# Nanobody mutations against an Okeania C-methyltransferase domain-containing protein

Target sequence, possibly a single domain: MGAVPATTSAKEESKIISEVENIGDGAVKFNHLFNQLINKWQQKFDEITKKHQKVVVWGAGSKGVTFLTLFKKYNDIEYVVDLNSRKQGMYIGGAGQKIVSPEFLKDYQPEIIIIMNPIYEQEIRQLTYHLGLKSEFILV

Starting nanobody, numbered sequentially rather than by an antibody scheme: DVQLQASGGGSVQAGGSLRLSCVASQNTENFLSTGWYRQVPGSQRERVALILVSIPIYAGSVEGRFTISRDNAKNSIYLQMNNLKPEDSAVYYCRAMHDGEYWGQGTQVTVSS

Structure prediction before any mutation:
């Protein structure tokens, strides 16, 4: 597939990832947006791998699990951050990432943090600044 | 959903102290942030102090005078306000960020010169 990938807004990506929708009337639009999403992230992960950058996902909810499962073959993400202490220390089913606390990031020092729920952006930026991280943020 | 109930406001003279309380309807241990905002009529709500996961963060105007704390056993967040100034007069609101954004009803603080 040699097509140049089109960009999809963070709001559209969130909607595609988090909603399980009836494919009936929207089947053509869904396929187009899904392919755009896949191509966009494959390209991002290729760049991350070439630069040897460390990446974490923030959010081990259903959206985060879906994201990691969709892109399992295209990334080396080892850790997912979640505040829920009952999830910490557990592993993402199928995808295999370890769920960690925000404090873990002081030692890990990821270059990129992918935020699954944009409502948390301001707090995550502030927390990571306090933790001494110089991470780049990507909203989904 | 999380419900927040703020209390502890009142009138004091400048230099006095007040302690605000905010009781949550559930344990706040896993909340991304909990804290206090204030609003003077005609202005936007401004951040006063918050606990970001486990880290207290303060606005510059209150640093050294206010102390935020949390009691997980009582599902409560407190704001100890010392050396109060007339400029601190406002309606104070507690806020939590969890699976959404939640606000308590305000409690009035009035500091007279």
């Amino acid at each position: 597939m040699g097509a140049v990938p089109a960009t999809t807004s963070a709001k559209e990506e969130s909607k595609i990832i988090s909603e399980v929708e009836n494919i009936g009337d929207g089947a053509v639009k869904f396929n187009h947006l899904f392919n755009q999403l896949i191509n966009k992230w494959q390209q991002k992960f290729d760049e991350i791998t070439k630069k040897h950058q460390k990446v974490v996902v923030w959010g081990a909810g259903s959206k985060g699990v879906t994201f990691l499962t969709l892109f399992k073959k295209y990334n080396d993400i080892e850790y997912v951050v979640d505040l829920n202490s009952r999830k910490q220390g557990m592993y993402i089913g199928g995808a295999g990432q370890k769920i960690v606390s925000p404090e873990f990031l002081k030692d890990y020092q990821p270059e990129i943090i992918i935020i699954m729920n944009p409502i948390y952006e301001q707090e995550i930026r502030q927390l990571t600044y306090h933790l001494g991280l110089k991470s780049e943020f990507i909203l989904v | 959903d999380v419900q927040l109930q703020a209390s502890g406001g009142g009138s004091v003279q400048a230099g006095g102290s007040l302690r605000l309380s905010c009781v949550a309807s559930q344990n706040t241990e896993n909340f991304l942030s909990t804290g206090w905002y204030r609003q003077v009529p005609g202005s936007q709500r401004e951040r006063v102090a918050l606990i970001l996961v486990s880290i207290p963060i303060y606005a510059g105007s209150v640093e050294g005078r206010f102390t935020i704390s949390r009691d997980n056993a009582k599902n409560s967040i407190y704001l100890q306000m010392n050396n109060l100034k007339p400029e601190d007069s406002a309606v104070y609101y507690c806020r939590a960020m969890h699976d959404g954004e939640y606000w308590g009803q305000g409690t009035q603080v009035t500091v007279s010169s």

All structures and outcomes here are computed rather than measured, so real binding may differ.

## Design 1: p.Leu52Gly

What happens when CDR2 position 52 has no side chain?

Result: p.Leu52Gly gives a large predicted loss against the starting baseline. Leu52 packs against the target's helical residues Glu123, Gln126 and Leu127, whereas the mutant cannot be placed reliably. Glycine probably removes useful packing and loosens the loop.

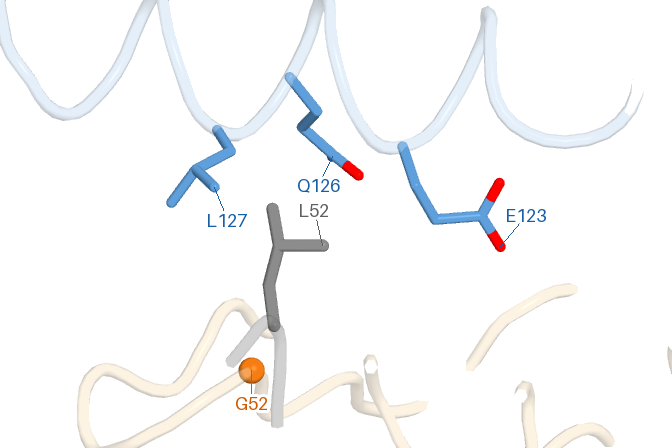
p.Leu52Gly overlaid on the baseline pose near target Glu123, Gln126 and Leu127, with the old side chain gray, the new orange and target residues blue. In every panel, a dashed line is a polar contact in that particular model; the text counts only contacts that most of the models share.

## Design 2: p.Val53Ser, p.Met97Leu, p.His98Lys

How do these CDR2 and CDR3 mutations fare together?

Result: They are predicted to weaken binding greatly, leaving no dependable pose. In the baseline, Val53 meets target Leu83 and Leu127, Met97 meets target Ile119, Tyr120 and Glu123, and His98 makes a backbone hydrogen bond to that tyrosine. Polar serine may suit the two leucines poorly, but no mutation is isolated.

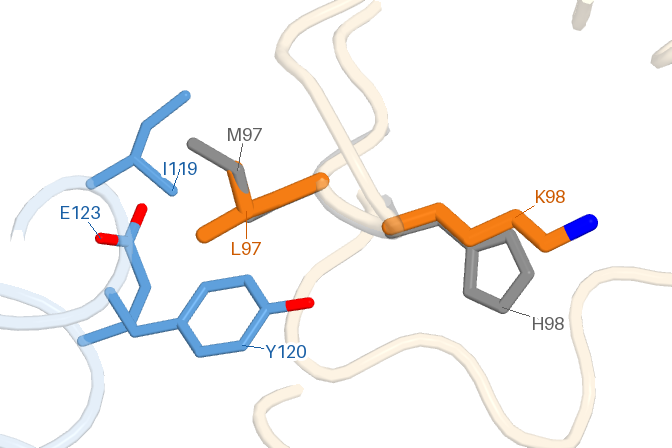
p.Met97Leu and p.His98Lys beside target Ile119, Tyr120 and Glu123.

## Design 3: p.Ser33Asn, p.Leu52Lys, p.Ile55Leu

What follows from changing CDR1 and CDR2 at once?

Result: The trio is predicted to destabilize the complex severely, and its arrangement is uncertain. Baseline Ser33 hydrogen-bonds to target Glu123, and Ile55 rests on target His130. Lysine at 52 could bring charge against the target's nonpolar Leu127, though any of the three may contribute.

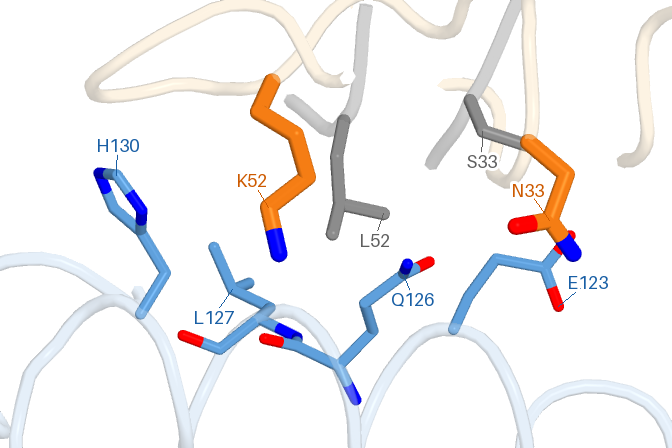
p.Leu52Lys and p.Ser33Asn overlaid on the baseline pose near target Glu123, Gln126, Leu127 and His130.

## Design 4: p.Ile55Val, p.Ile57Leu, p.Met97Leu

What is the effect of exchanging three hydrophobic residues for similar ones?

Result: The set brings a large predicted loss, with no trustworthy pose. Baseline Ile55 and Met97 both pack on the target, while Ile57 in CDR2 only grazes its Gln126 and His130. These contacts do not explain why such mild swaps cost so much.

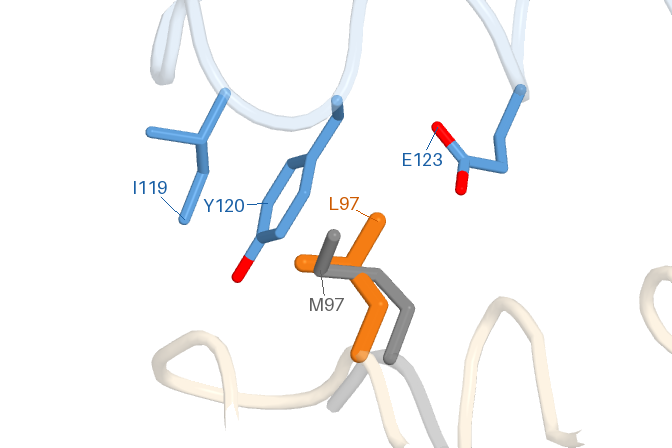
p.Met97Leu beside target Ile119, Tyr120 and Glu123.

## Design 5: p.Met97Thr, p.His98Leu, p.Asp99Val

How does the complex respond to three consecutive CDR3 mutations?

Result: Together they are predicted to weaken binding sharply. The nanobody no longer docks convincingly. All three original residues lie by target Tyr120, Asp99 only marginally. Short, polar threonine may cover this patch less well than methionine, but its share is unknown.

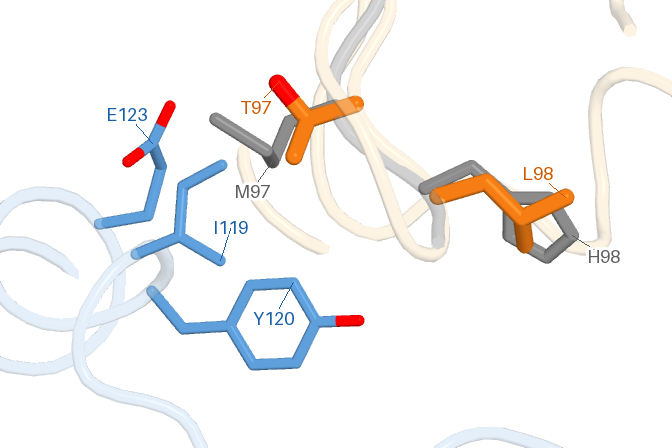
p.Met97Thr and p.His98Leu overlaid on the baseline pose near target Ile119, Tyr120 and Glu123.

## Design 6: p.Leu50His

What does histidine do at CDR2 position 50?

Result: p.Leu50His yields a predicted gain and becomes the baseline. Leucine only brushes target Gln126, whereas histidine hydrogen-bonds to it. Pairing a polar ring with glutamine's amide apparently outweighs the loss of the hydrogen bond from binder Ser33 to target Glu123.

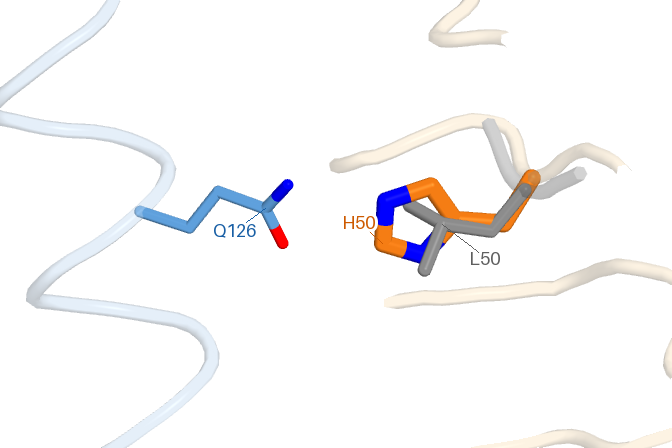
p.Leu50His beside target Gln126.

## Design 7: p.Leu32Ile, p.Leu52Tyr, p.Ile55Val

What comes of reshaping three packing side chains?

Result: A large predicted loss follows, so the His50 baseline stays. Its Leu32, in CDR1, nestles against target Leu83, Tyr120 and Glu123, while Leu52 and Ile55 lie along the helix. The mutant's placement is unresolved. Altered branching at 32, bulk at 52 or shortening at 55 could each spoil the fit.

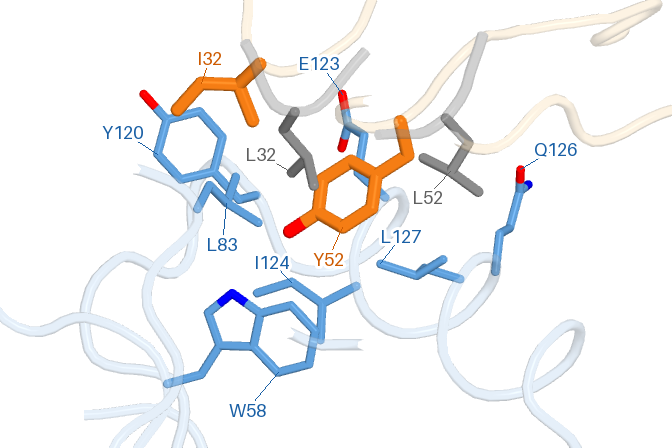
p.Leu52Tyr and p.Leu32Ile with target Trp58, Leu83, Tyr120, Glu123, Ile124, Gln126 and Leu127.

## Design 8: p.Glu29Tyr

How does an aromatic ring fare at CDR1 position 29?

Result: p.Glu29Tyr is predicted to weaken binding. Glutamate skims target Ser85, and tyrosine merely skims target Asn84, Ser85 and Arg86. Meanwhile, binder Ile57 replaces Ile55 against target His130. The ring seems to find little to pack on, though the cause of the loss is unclear.

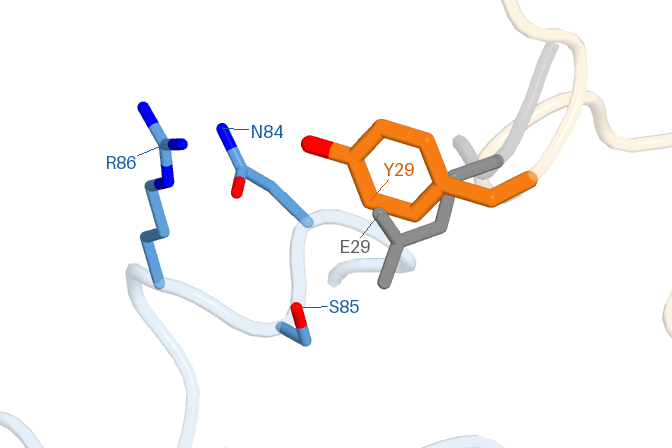
p.Glu29Tyr beside target Asn84, Ser85 and Arg86.

## Design 9: p.Asn30Ser, p.Leu32Tyr, p.Ser54Lys

What do two CDR1 mutations and a CDR2 lysine do?

Result: The combination is predicted to destabilize the complex. Tyr32 keeps leucine's partners, adds target Ile124 and hydrogen-bonds to target Trp58. However, Ser30 gives up asparagine's packing on target Asn84, and Lys54 makes no lasting contact where serine grazed target Glu103. Extra contacts at one position do not guarantee an overall gain.

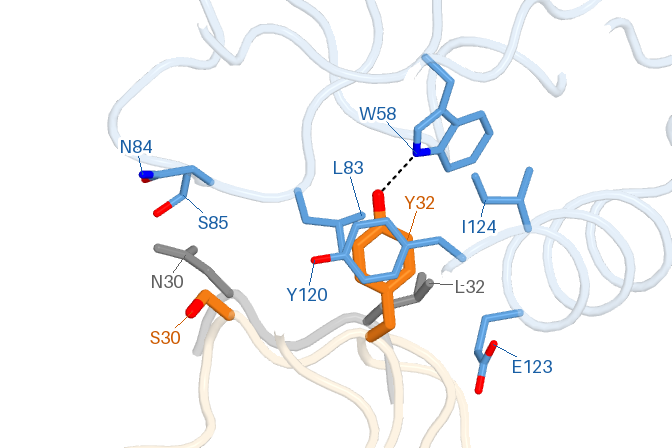
p.Leu32Tyr and p.Asn30Ser with target Trp58, Leu83, Asn84, Ser85, Tyr120, Glu123 and Ile124.

## Design 10: p.Ile55Trp

What does a much larger side chain do at position 55?

Result: p.Ile55Trp leaves predicted binding essentially unchanged and is not kept. Isoleucine packs on target His130, while tryptophan also reaches Glu103, Leu127 and Leu131. Binder Ser33 regains its hydrogen bond, and Val53 meets target Pro102. There appears to be room for bulk, but the contacts do not explain the lack of benefit.

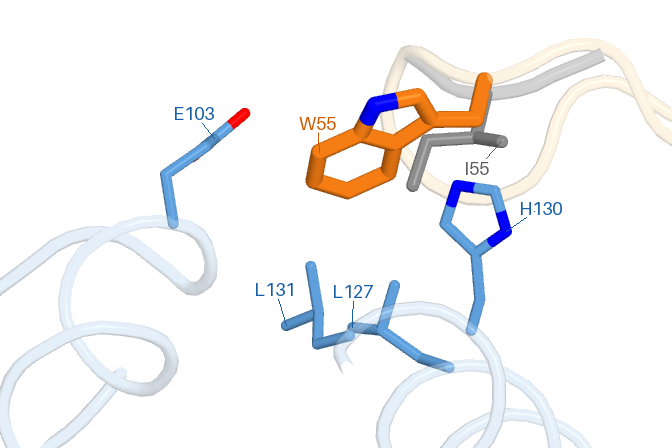
p.Ile55Trp beside target Glu103, Leu127, His130 and Leu131.

## Design 11: p.Phe31Met, p.Leu32Glu, p.Ser54Gly

How does an acid at 32 fare alongside mutations at 31 and 54?

Result: The predicted loss is large, and no credible pose emerges. Baseline Phe31 and Ser54 have only glancing contacts, with target Leu83 and Glu103 respectively. Glu32 is the likeliest cause, though untested alone, since it would put negative charge near target Glu123 and a hydrophobic patch.

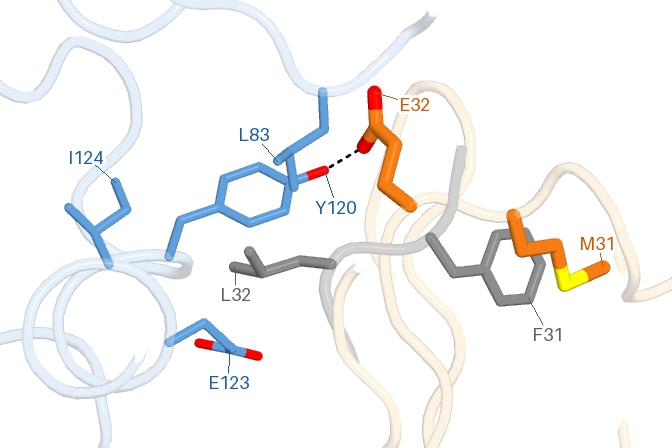
p.Leu32Glu and p.Phe31Met with target Leu83, Tyr120, Glu123 and Ile124.

## Design 12: p.Arg95His

What happens with histidine at CDR3 position 95?

Result: p.Arg95His is predicted to destabilize the complex greatly. Arginine forms a salt bridge with target Glu123, but histidine, shorter and mostly neutral, holds no steady target contact. The binder's framework Arg47 pairs with Glu123 instead, apparently without making up the difference.

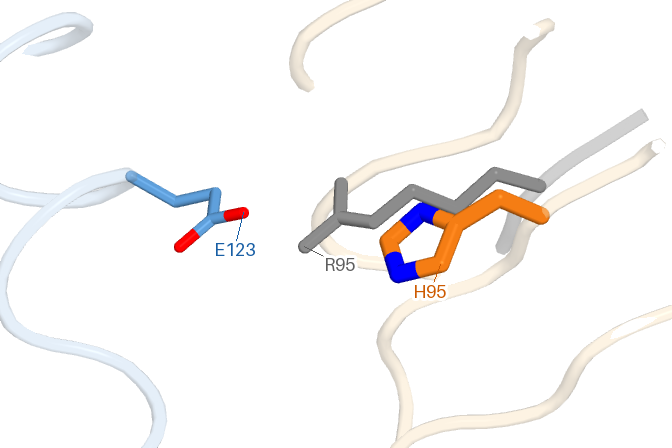
p.Arg95His beside target Glu123.

## Design 13: p.Leu32Lys

What does a positive charge do at position 32?

Result: p.Leu32Lys alone produces a large predicted loss, with no well-defined pose. Although target Glu123 is nearby, leucine also packs on target Leu83 and Tyr120. Burying a charge against those residues probably costs more than any salt bridge could repay.

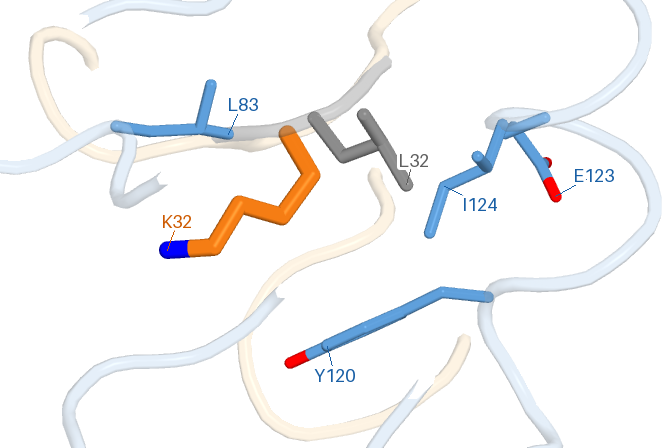
p.Leu32Lys overlaid on the baseline pose near target Leu83, Tyr120, Glu123 and Ile124.

## Design 14: p.Asn30Leu, p.Leu32Arg, p.Ser33Gly

How do these three CDR1 mutations combine?

Result: They are predicted to weaken binding drastically, leaving the docking in doubt. They alter Asn30's contact with target Asn84, Leu32's packing and Ser33's light touch on target Glu123. Arginine may share lysine's difficulty at 32, although the other mutations could also matter.

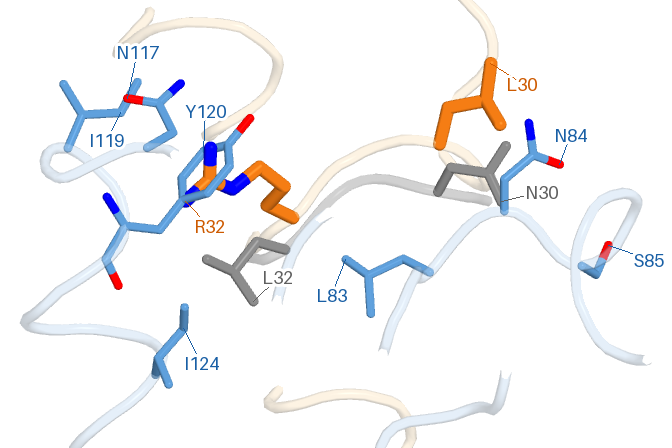
p.Leu32Arg and p.Asn30Leu overlaid on the baseline pose near target Leu83, Asn84, Ser85, Asn117, Ile119, Tyr120 and Ile124.

## Design 15: p.Leu52Val, p.Ser54Thr, p.Met97Leu

What do these conservative CDR2 and CDR3 swaps do?

Result: Together they are predicted to strengthen binding, and all three enter the baseline. Of leucine's three target partners, Val52 keeps only Glu123. Thr54 has no persistent contact, and Leu97 preserves methionine's packing on target Ile119, Tyr120 and Glu123. Binder Ser33 again hydrogen-bonds to Glu123, and His50 now packs against it.

The smaller valine may let its neighbors settle closer, but no single mutation can be credited. Leu97's presence suggests that the losses in designs 2 and 4 depend on the accompanying mutations or the earlier baseline.

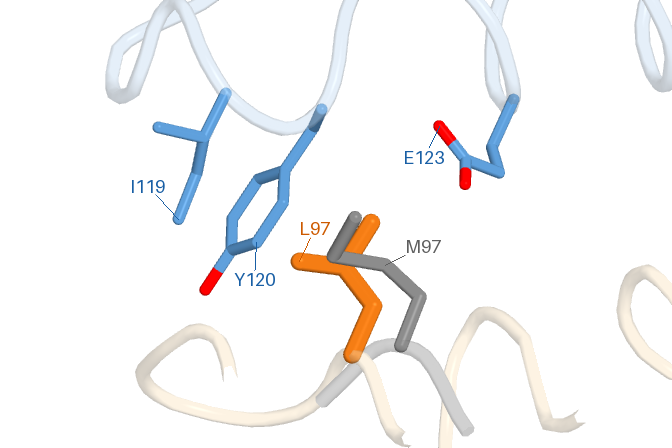
p.Met97Leu beside target Ile119, Tyr120 and Glu123.

## What the predictions favor

Design 15 is the best overall, carrying p.Leu50His, p.Leu52Val, p.Ser54Thr and p.Met97Leu. It shows a predicted gain over the start, with moderate confidence in the modelled interface.

Final sequence: DVQLQASGGGSVQAGGSLRLSCVASQNTENFLSTGWYRQVPGSQRERVAHIVVTIPIYAGSVEGRFTISRDNAKNSIYLQMNNLKPEDSAVYYCRALHDGEYWGQGTQVTVSS

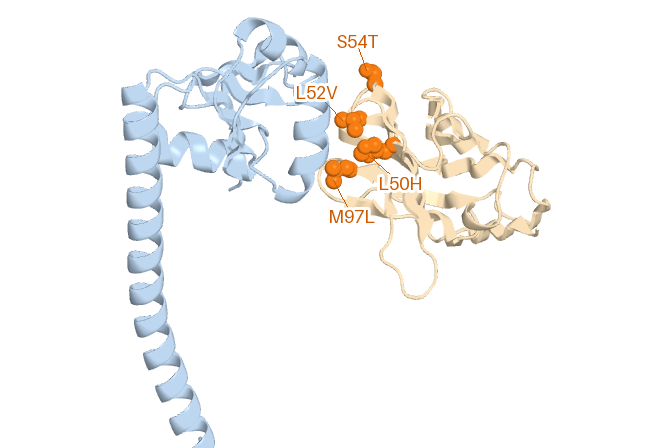
The whole final complex, with the target pale blue, the binder pale orange and side chains that differ from the start as orange spheres.

The predictions favor a binder that surrounds target Glu123 and covers the neighboring hydrophobic surface. For polar contacts, they favor Arg95 for its salt bridge to that glutamate and His50 for its hydrogen bond to target Gln126. Binder Ser33 and His98 add hydrogen bonds to target Glu123 and Tyr120, though neither is tested alone.

For packing, they favor Leu32 against target Leu83 and Tyr120, a compact hydrophobic residue at 52, and leucine or methionine at 97 against target Ile119 and Tyr120. Binder Val53 covers target Leu83 and Leu127, while position 55, by target His130, accepts isoleucine or tryptophan.

The clearest changes to avoid are lysine at 32 (and probably other charges there), glycine at 52, histidine at 95 and, less severely, tyrosine at 29.